# Side-chain requirements for a minibinder against a Chondromyces gas vesicle protein

A site that mixes nonpolar and charged groups poses a problem of balance: a binder must shield the hydrophobic surface from water without stripping polar groups of their partners. The target here, a gas vesicle protein from Chondromyces, presents such a site, with helices rich in leucine and valine bordered by charged and polar residues. The binder is a helical miniprotein of 66 residues. All structures and binding effects described here are computed, and none is measured.

Target sequence, which may be one domain of the protein: MSERTDQEEILPLLLRPLVAVGVTIRLTFHTQGLLMSGVLISEGEYLKRLLEQVIAGTRAAEGEQSKAVAEGLEGLRAQVMALPEEVDGTAPFLHFRDVRIHYGVGTDRTATLWRVRSSAIDGISLESLDHERRFS

Starting binder sequence: SSNMSAEGRRLMAAAEDFLDAISAVEGVSREEREKFLSIARGVEPEKVMELFVELLEAYADYLRRR

Predicted complex (target, then binder):
Amino acid sequence: MSERTDQEEILPLLLRPLVAVGVTIRLTFHTQGLLMSGVLISEGEYLKRLLEQVIAGTRAAEGEQSKAVAEGLEGLRAQVMALPEEVDGTAPFLHFRDVRIHYGVGTDRTATLWRVRSSAIDGISLESLDHERRFS
Amino acid sequence: SSNMSAEGRRLMAAAEDFLDAISAVEGVSREEREKFLSIARGVEPEKVMELFVELLEAYADYLRRR
Repeated sequence: MSERTDQEEILPLLLRPLVAVGVTIRLTFHTQGLLMSGVLISEGEYLKRLLEQVIAGTRAAEGEQSKAVAEGLEGLRAQVMALPEEVDGTAPFLHFRDVRIHYGVGTDRTATLWRVRSSAIDGISLESLDHERRFS
Repeated sequence: SSNMSAEGRRLMAAAEDFLDAISAVEGVSREEREKFLSIARGVEPEKVMELFVELLEAYADYLRRR
């Protein structure tokens, strides 16, 4: 395990700077027998979106206990948003939004957020399955 | 280091409030809460973020099962 280092670090190292400058990158990747696509996002953006989903779900549950949990989550979100946005690039994950899981035949499944260990990616493509090249 | 300590404390305080509220809903046992917080207190802010992602994903799964 300690010997799989440079290859796993290089992929996030190359891609994260593009996300940091605001480039929208939709990737197609193969992991654990699944073909998936999604928009690459930072860990911070992933956490912010995850918190928003959990807060909304907690508020929909109603009740005094749900209010207390939602207030705690709002406080947590405030502290997360106060952290520096710079990402050191040491995390072993890539984070995605607007994910599609391609089963090959029939209906694709979707997920709003997904993260995957870089080491679990068997293949990757920068071409998006959602957009075809335009003819002019 | 010193920025991590101050911001880390505020982040930990917010996490404690969240975990206290969840324990009242019986989503997280007090023993699990204390174990998580003990680990999080010993790490740098970026590692605390990773721990919070795991915690939030588990809680999101719990909400979906309800």

The starting design engages the target mainly through helices 1 and 3. Along helix 1, binder residues E7, L11, A14, F18, A21 and I22 follow the target from L83 back to A68. On helix 3, binder M49, F52, V53, L56, Y59 and L63 meet a largely nonpolar surface that includes target L47, L50 and V54, while binder E57 pairs with target Y46 and R115. Each mutant is made from, and compared with, the best design so far, called the current lead.

## 1. A14D

The mutation A14D lowers predicted affinity. In the starting design, this alanine on helix 1 rests against target L76, whereas the mutant cannot be placed on the target with confidence. A carboxylate beside a leucine would lose water without gaining a partner, which is a likely cause. The starting design remains the current lead.

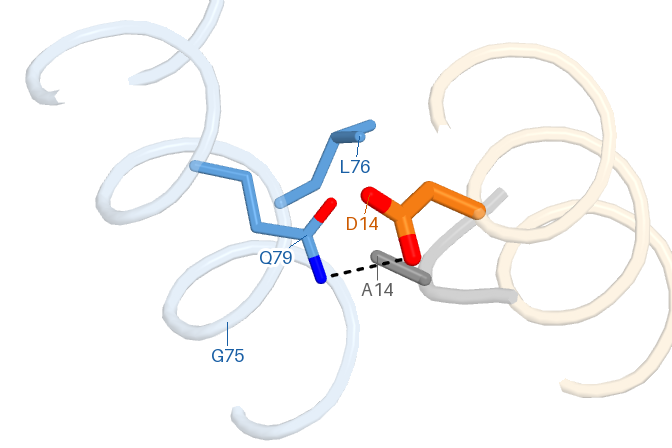
Binder mutation A14D beside target G75, L76 and Q79, with the old side chain in gray, the new one in orange and target residues in blue. Each close-up shows one of several predicted models, with close polar atoms joined by dashes; the text counts only contacts that most of the models share.

## 2. F52P and Y59F

With F52P and Y59F together, predicted affinity is much lower, and neither is kept. Both positions lie on helix 3, where F52 contacts target L76 and Y59 contacts target V54 and V69. No reliable bound structure emerges for the mutant. Proline is the stronger suspect, since it removes an aromatic ring and interrupts backbone hydrogen bonding within a helix, while Y59F removes only a hydroxyl. Their effects are not separated, however.

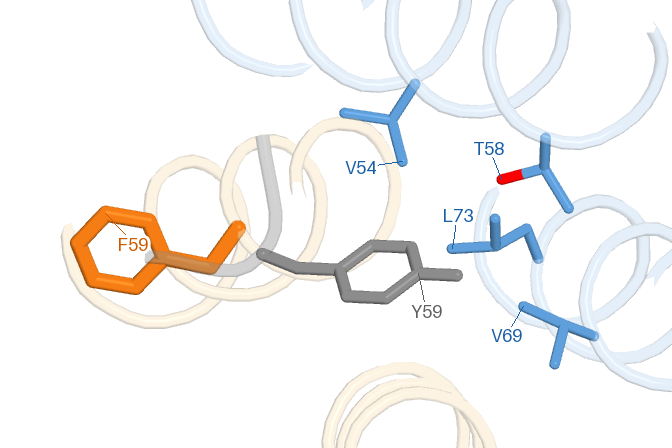
Y59F, overlaid on the earlier design's pose, with target V54, T58, V69 and L73.

## 3. E50D

Predicted affinity is essentially unchanged by E50D. The glutamate on helix 3 only grazes target E43, A91 and P92, and the shorter aspartate sits near the like charge of E43. Elsewhere, binder R10 gains contact with target Q79, and binder F18 with target G72. These changes may offset one another or simply matter little. The current lead keeps E50.

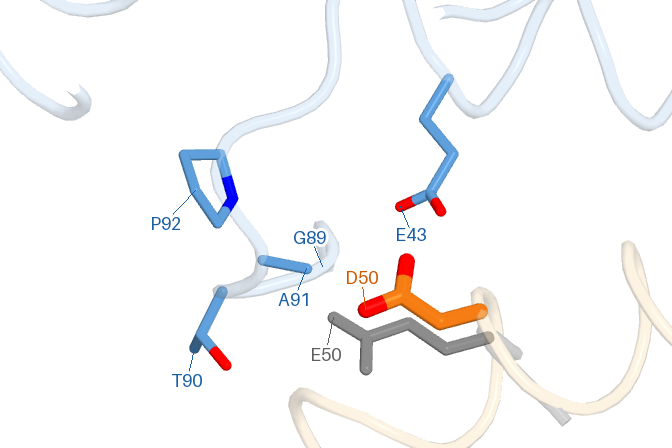
E50D with target E43 and the segment from G89 to P92.

## 4. L56E

The L56E mutant has much lower predicted affinity and is set aside. L56, on helix 3, nestles against target L50 and L51, and with glutamate there the model finds no dependable binding arrangement. The probable explanation is that this position is buried on binding, so the mutation both removes hydrophobic contact and forces a charge among leucines.

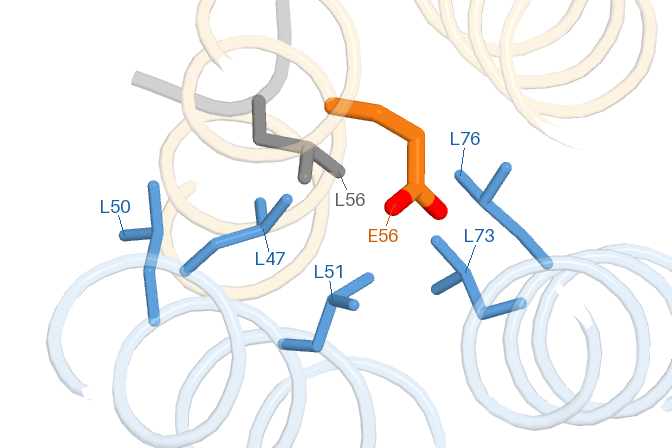
L56E, superimposed on the earlier design's pose, among target L47, L50, L51, L73 and L76.

## 5. Y59L and L63E

Combining Y59L with L63E gives lower predicted affinity, so the current lead stands. These residues lie a turn apart on helix 3 and both touch target V54, with Y59 also reaching target V69. The mutant's position on the target is uncertain. A smaller side chain at 59 and a charge at 63 could each weaken the nonpolar cover over V54, and neither can be singled out.

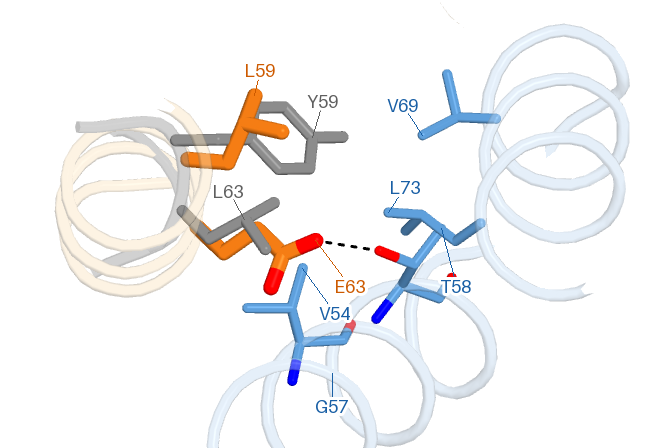
Y59L and L63E near target V54, G57, T58, V69 and L73.

## 6. I22K

Predicted affinity falls with I22K, which is not retained. The isoleucine on helix 1 lies against target V69, but the lysine mutant yields no trustworthy complex from which to read new contacts. Presumably a flexible, charged side chain is a poorer partner for valine than a branched hydrocarbon.

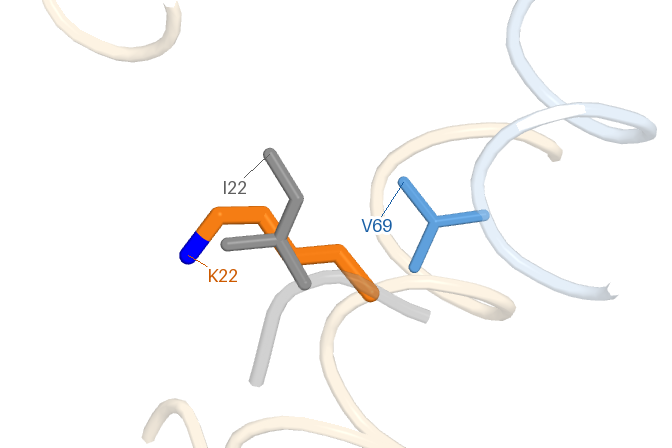
I22K next to target V69.

## 7. R9E and A21V

The pair R9E and A21V raises predicted affinity, and this mutant becomes the current lead. Both are on helix 1, but position 9 has no persistent contact with the target before or after. At position 21, alanine touches target A68 and V69, whereas valine reaches V69, G72 and L73. Glycine leaves room on a helix surface, and the larger valine plausibly fills the space over G72.

Other contacts shift as well. Binder E7, L11 and D17 gain target P84, L83 and L76, respectively, while binder A14, F18 and M49 lose target L76, V69 and L83. A21V is the more obvious contributor, although an electrostatic or structural effect of R9E cannot be excluded.

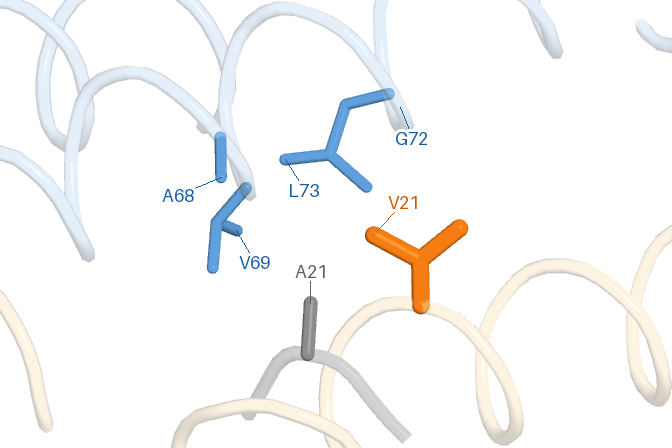
A21V with target A68, V69, G72 and L73.

## 8. F52G and E57K

Predicted affinity drops sharply when F52G and E57K are introduced, and both are discarded. In the current lead, F52 contacts target L47, while E57 lies against target L50 and R115, hydrogen bonds to target Y46 and forms a salt bridge with R115. The mutant has no convincing docked structure. Either change to helix 3 could be responsible: glycine removes a large nonpolar group and loosens the helix, and lysine puts a positive charge where the arginine had a negative partner.

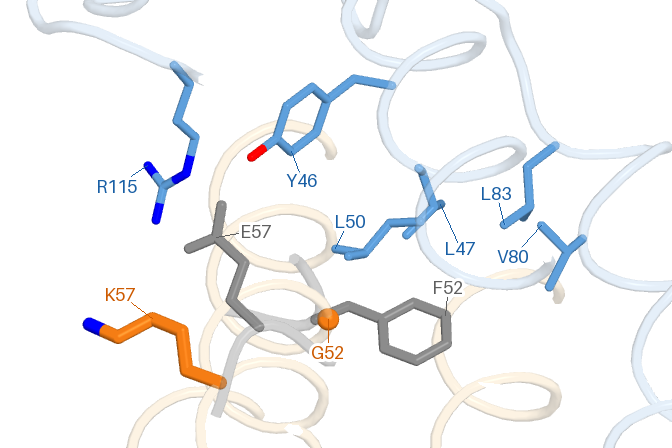
F52G and E57K, laid over the earlier design's pose, with target Y46, L47, L50, V80, L83 and R115.

## 9. E46P

E46P gives higher predicted affinity and joins R9E and A21V in the current lead. The glutamate only brushes the target loop from V87 to T90, whereas proline settles against V87. Proline may help by offering a compact nonpolar surface and by removing a negative charge near target D88. Position 46 is also at the beginning of helix 3, where proline is generally much better tolerated than at an interior position such as 52.

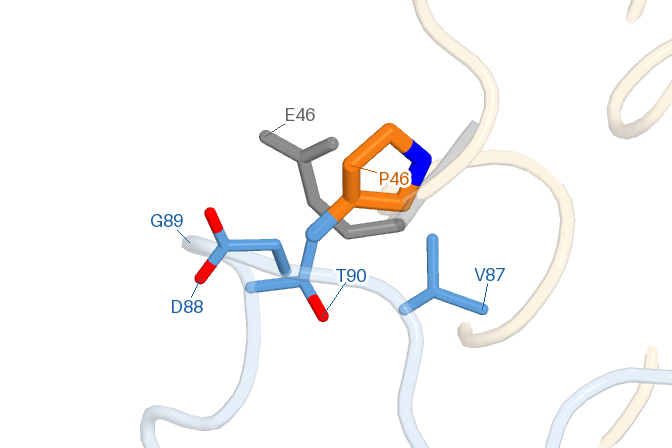
E46P beside target V87, D88, G89 and T90.

## 10. K47L

For K47L, predicted affinity is lower, and the lysine stays. Neither side chain at this helix 3 position makes lasting contact with the target, so contacts do not explain the result. An exposed leucine might suit the binder's own surface less well.

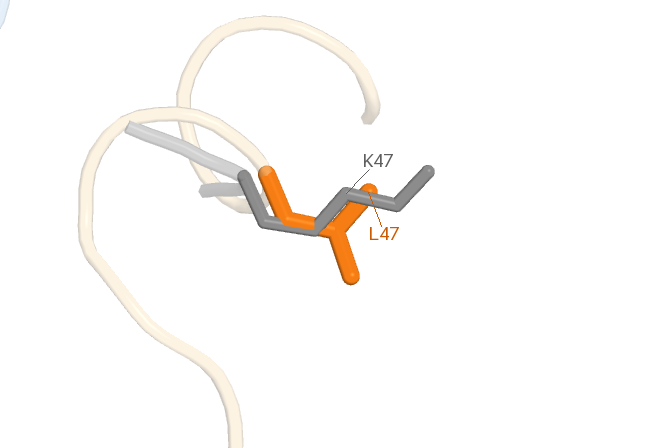
K47L on the binder, with no target residue near enough to be drawn.

## 11. P46T and A60W

The mutant carrying P46T and A60W shows lower predicted affinity and is not pursued. Threonine touches target G89 in place of the proline's contact with target V87. Further along helix 3, A60 scarcely reaches target L50 and V54, while tryptophan lies against target Q53 and V54. The loss of proline may outweigh this added contact, or the bulky indole may itself fit poorly.

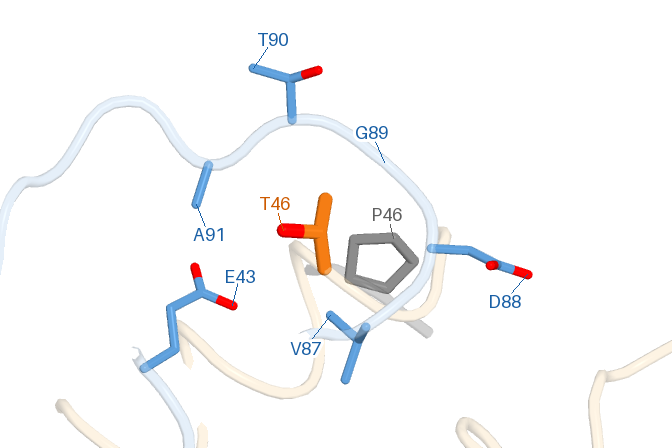
P46T with target E43 and the segment from V87 to A91.

## 12. L11M and K47Q

Together, L11M and K47Q make predicted affinity much lower, leaving the current lead as it is. On helix 1, methionine keeps the leucine's contact with target L83 and adds target V87, and binder P46 gains target D88. Position 47 still has no stable target contact. The contacts therefore do not account for the loss. Methionine's flexibility could carry a cost, as could removal of the lysine, which would agree with K47L.

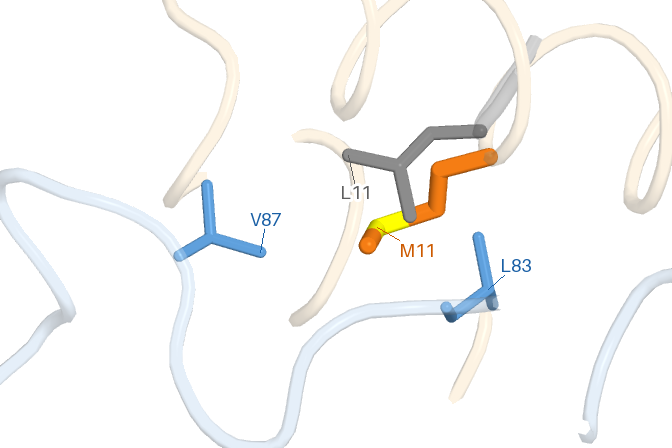
L11M near target L83 and V87.

## 13. V21N

A large fall in predicted affinity follows V21N, so valine is retained. V21 sits against target V69, G72 and L73, while the asparagine mutant cannot be positioned reliably. Because the two residues are similar in size, polarity is the likely problem: this patch offers an amide few hydrogen-bonding partners, yet accommodates both alanine and valine.

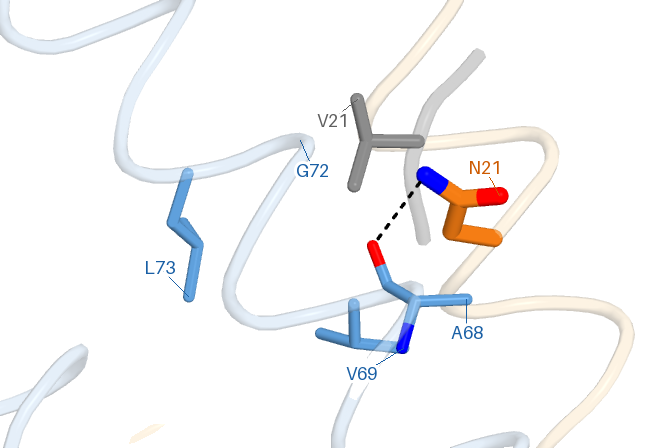
V21N with target A68, V69, G72 and L73.

## 14. E7I

Predicted affinity is higher with E7I, which is added to the current lead. Near the start of helix 1, the glutamate contacts target P84, and isoleucine keeps that contact while extending to target V87. Both partners are nonpolar, so a branched hydrocarbon probably matches them better. Removing a negative charge near target E86 may also help.

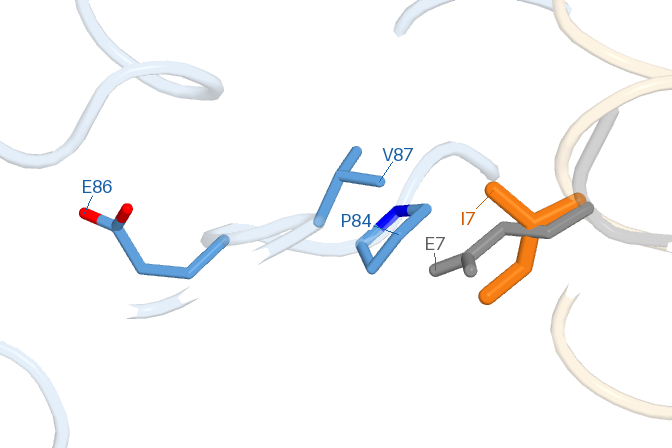
E7I beside target P84, E86 and V87.

## 15. A13S

A13S leaves predicted affinity about the same. The alanine on helix 1 makes only marginal contact with target Q79, and serine forms a hydrogen bond to it. Such a bond probably just replaces ones that both groups would make with water, giving little net benefit. The current lead keeps A13.

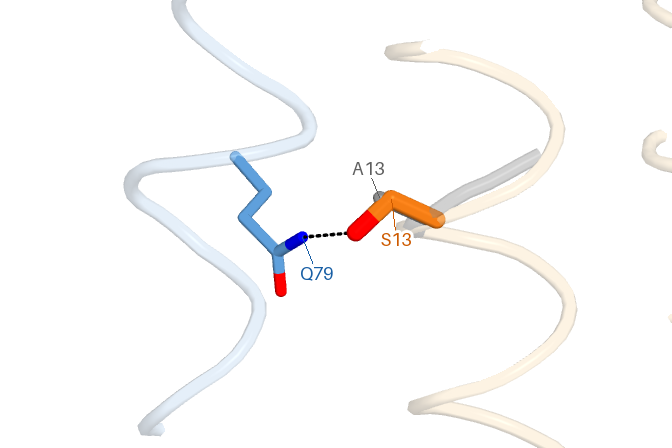
A13S next to target Q79.

## 16. P46G

The mutation P46G results in lower predicted affinity and is not adopted. Proline rests on target V87 and D88, whereas glycine forms a hydrogen bond between its backbone and that of D88. Binder R66 gains a hydrogen bond to target S66, but binder A24 loses its backbone hydrogen bond to target Q65, and binder E50 loses contact with target F93. The new bonds apparently do not make up for these losses and for the rigid, nonpolar ring, consistent with proline also being favored over glutamate.

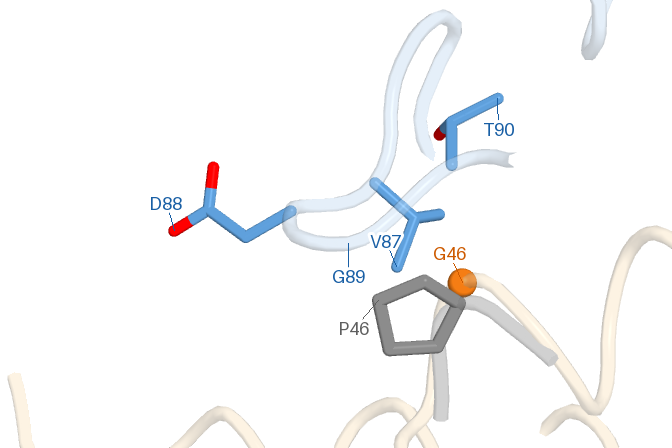
P46G beside target V87, D88, G89 and T90.

## 17. L11Y and E50V

With L11Y and E50V, predicted affinity is lower, and neither is carried forward. Tyrosine keeps the contact with target L83, adds target L47 and hydrogen bonds to the backbone of target P84. Valine at 50 touches target F93, as the glutamate does. Binder V21 and L63 gain target L76 and T58, respectively, but binder I7 loses target V87, binder M49 loses target L47, and the backbone hydrogen bond from binder A24 to target Q65 disappears. The larger ring may displace its neighbors, although E50V could share the responsibility.

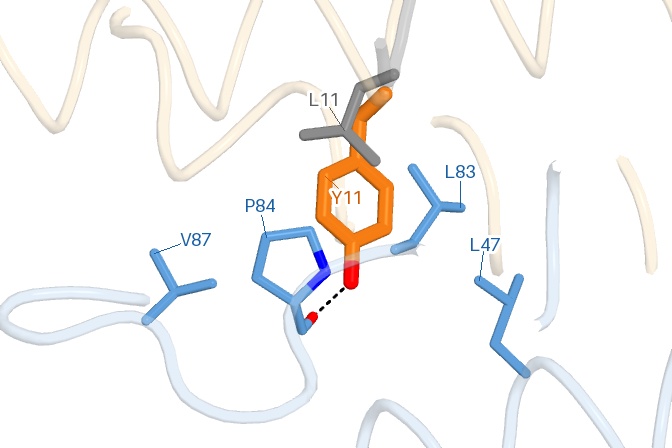
L11Y among target L47, L83, P84 and V87.

## The final design and what the target favors

The best design is mutant 14, which carries E7I, R9E, A21V and E46P. Its predicted affinity is much higher than that of the starting design, and its interface is modelled with confidence.

Final binder sequence: SSNMSAIGERLMAAAEDFLDVISAVEGVSREEREKFLSIARGVEPPKVMELFVELLEAYADYLRRR

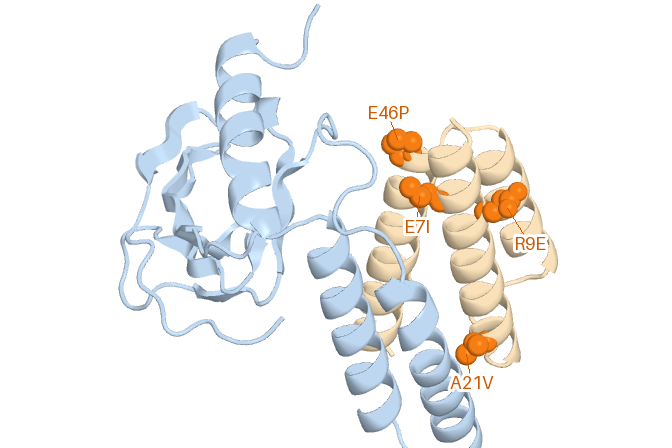
The whole final complex, with the target in pale blue, the binder in pale orange and the side chains that differ from the start as orange spheres.

The predictions favor a continuous hydrophobic face across two binder helices. On helix 3, M49, F52, V53 and L56 cover the target around L47 and L50, and Y59 and L63 cover target V54. On helix 1, F18 meets target L73 and L76, and a compact nonpolar residue such as valine at 21 fits over target V69, G72 and L73. The target loop around P84 and V87 favors further nonpolar contact, supplied by isoleucine at binder position 7 and proline at 46. Within this arrangement, an acidic residue at binder position 57 complements target Y46 and R115, although its contribution is not tested alone.

The predictions disfavor charged or amide side chains where the binder faces aliphatic residues, as with aspartate at 14, asparagine at 21, lysine at 22 and glutamate at 56. Less directly, paired mutations argue against proline or glycine within helix 3 and for keeping leucine at 11 against target L83. Binder K47 appears worth retaining despite its lack of target contact. Added bulk or hydrogen bonds do not by themselves raise predicted affinity, and the computed gains at this site accompany modestly sized nonpolar side chains placed against nonpolar partners.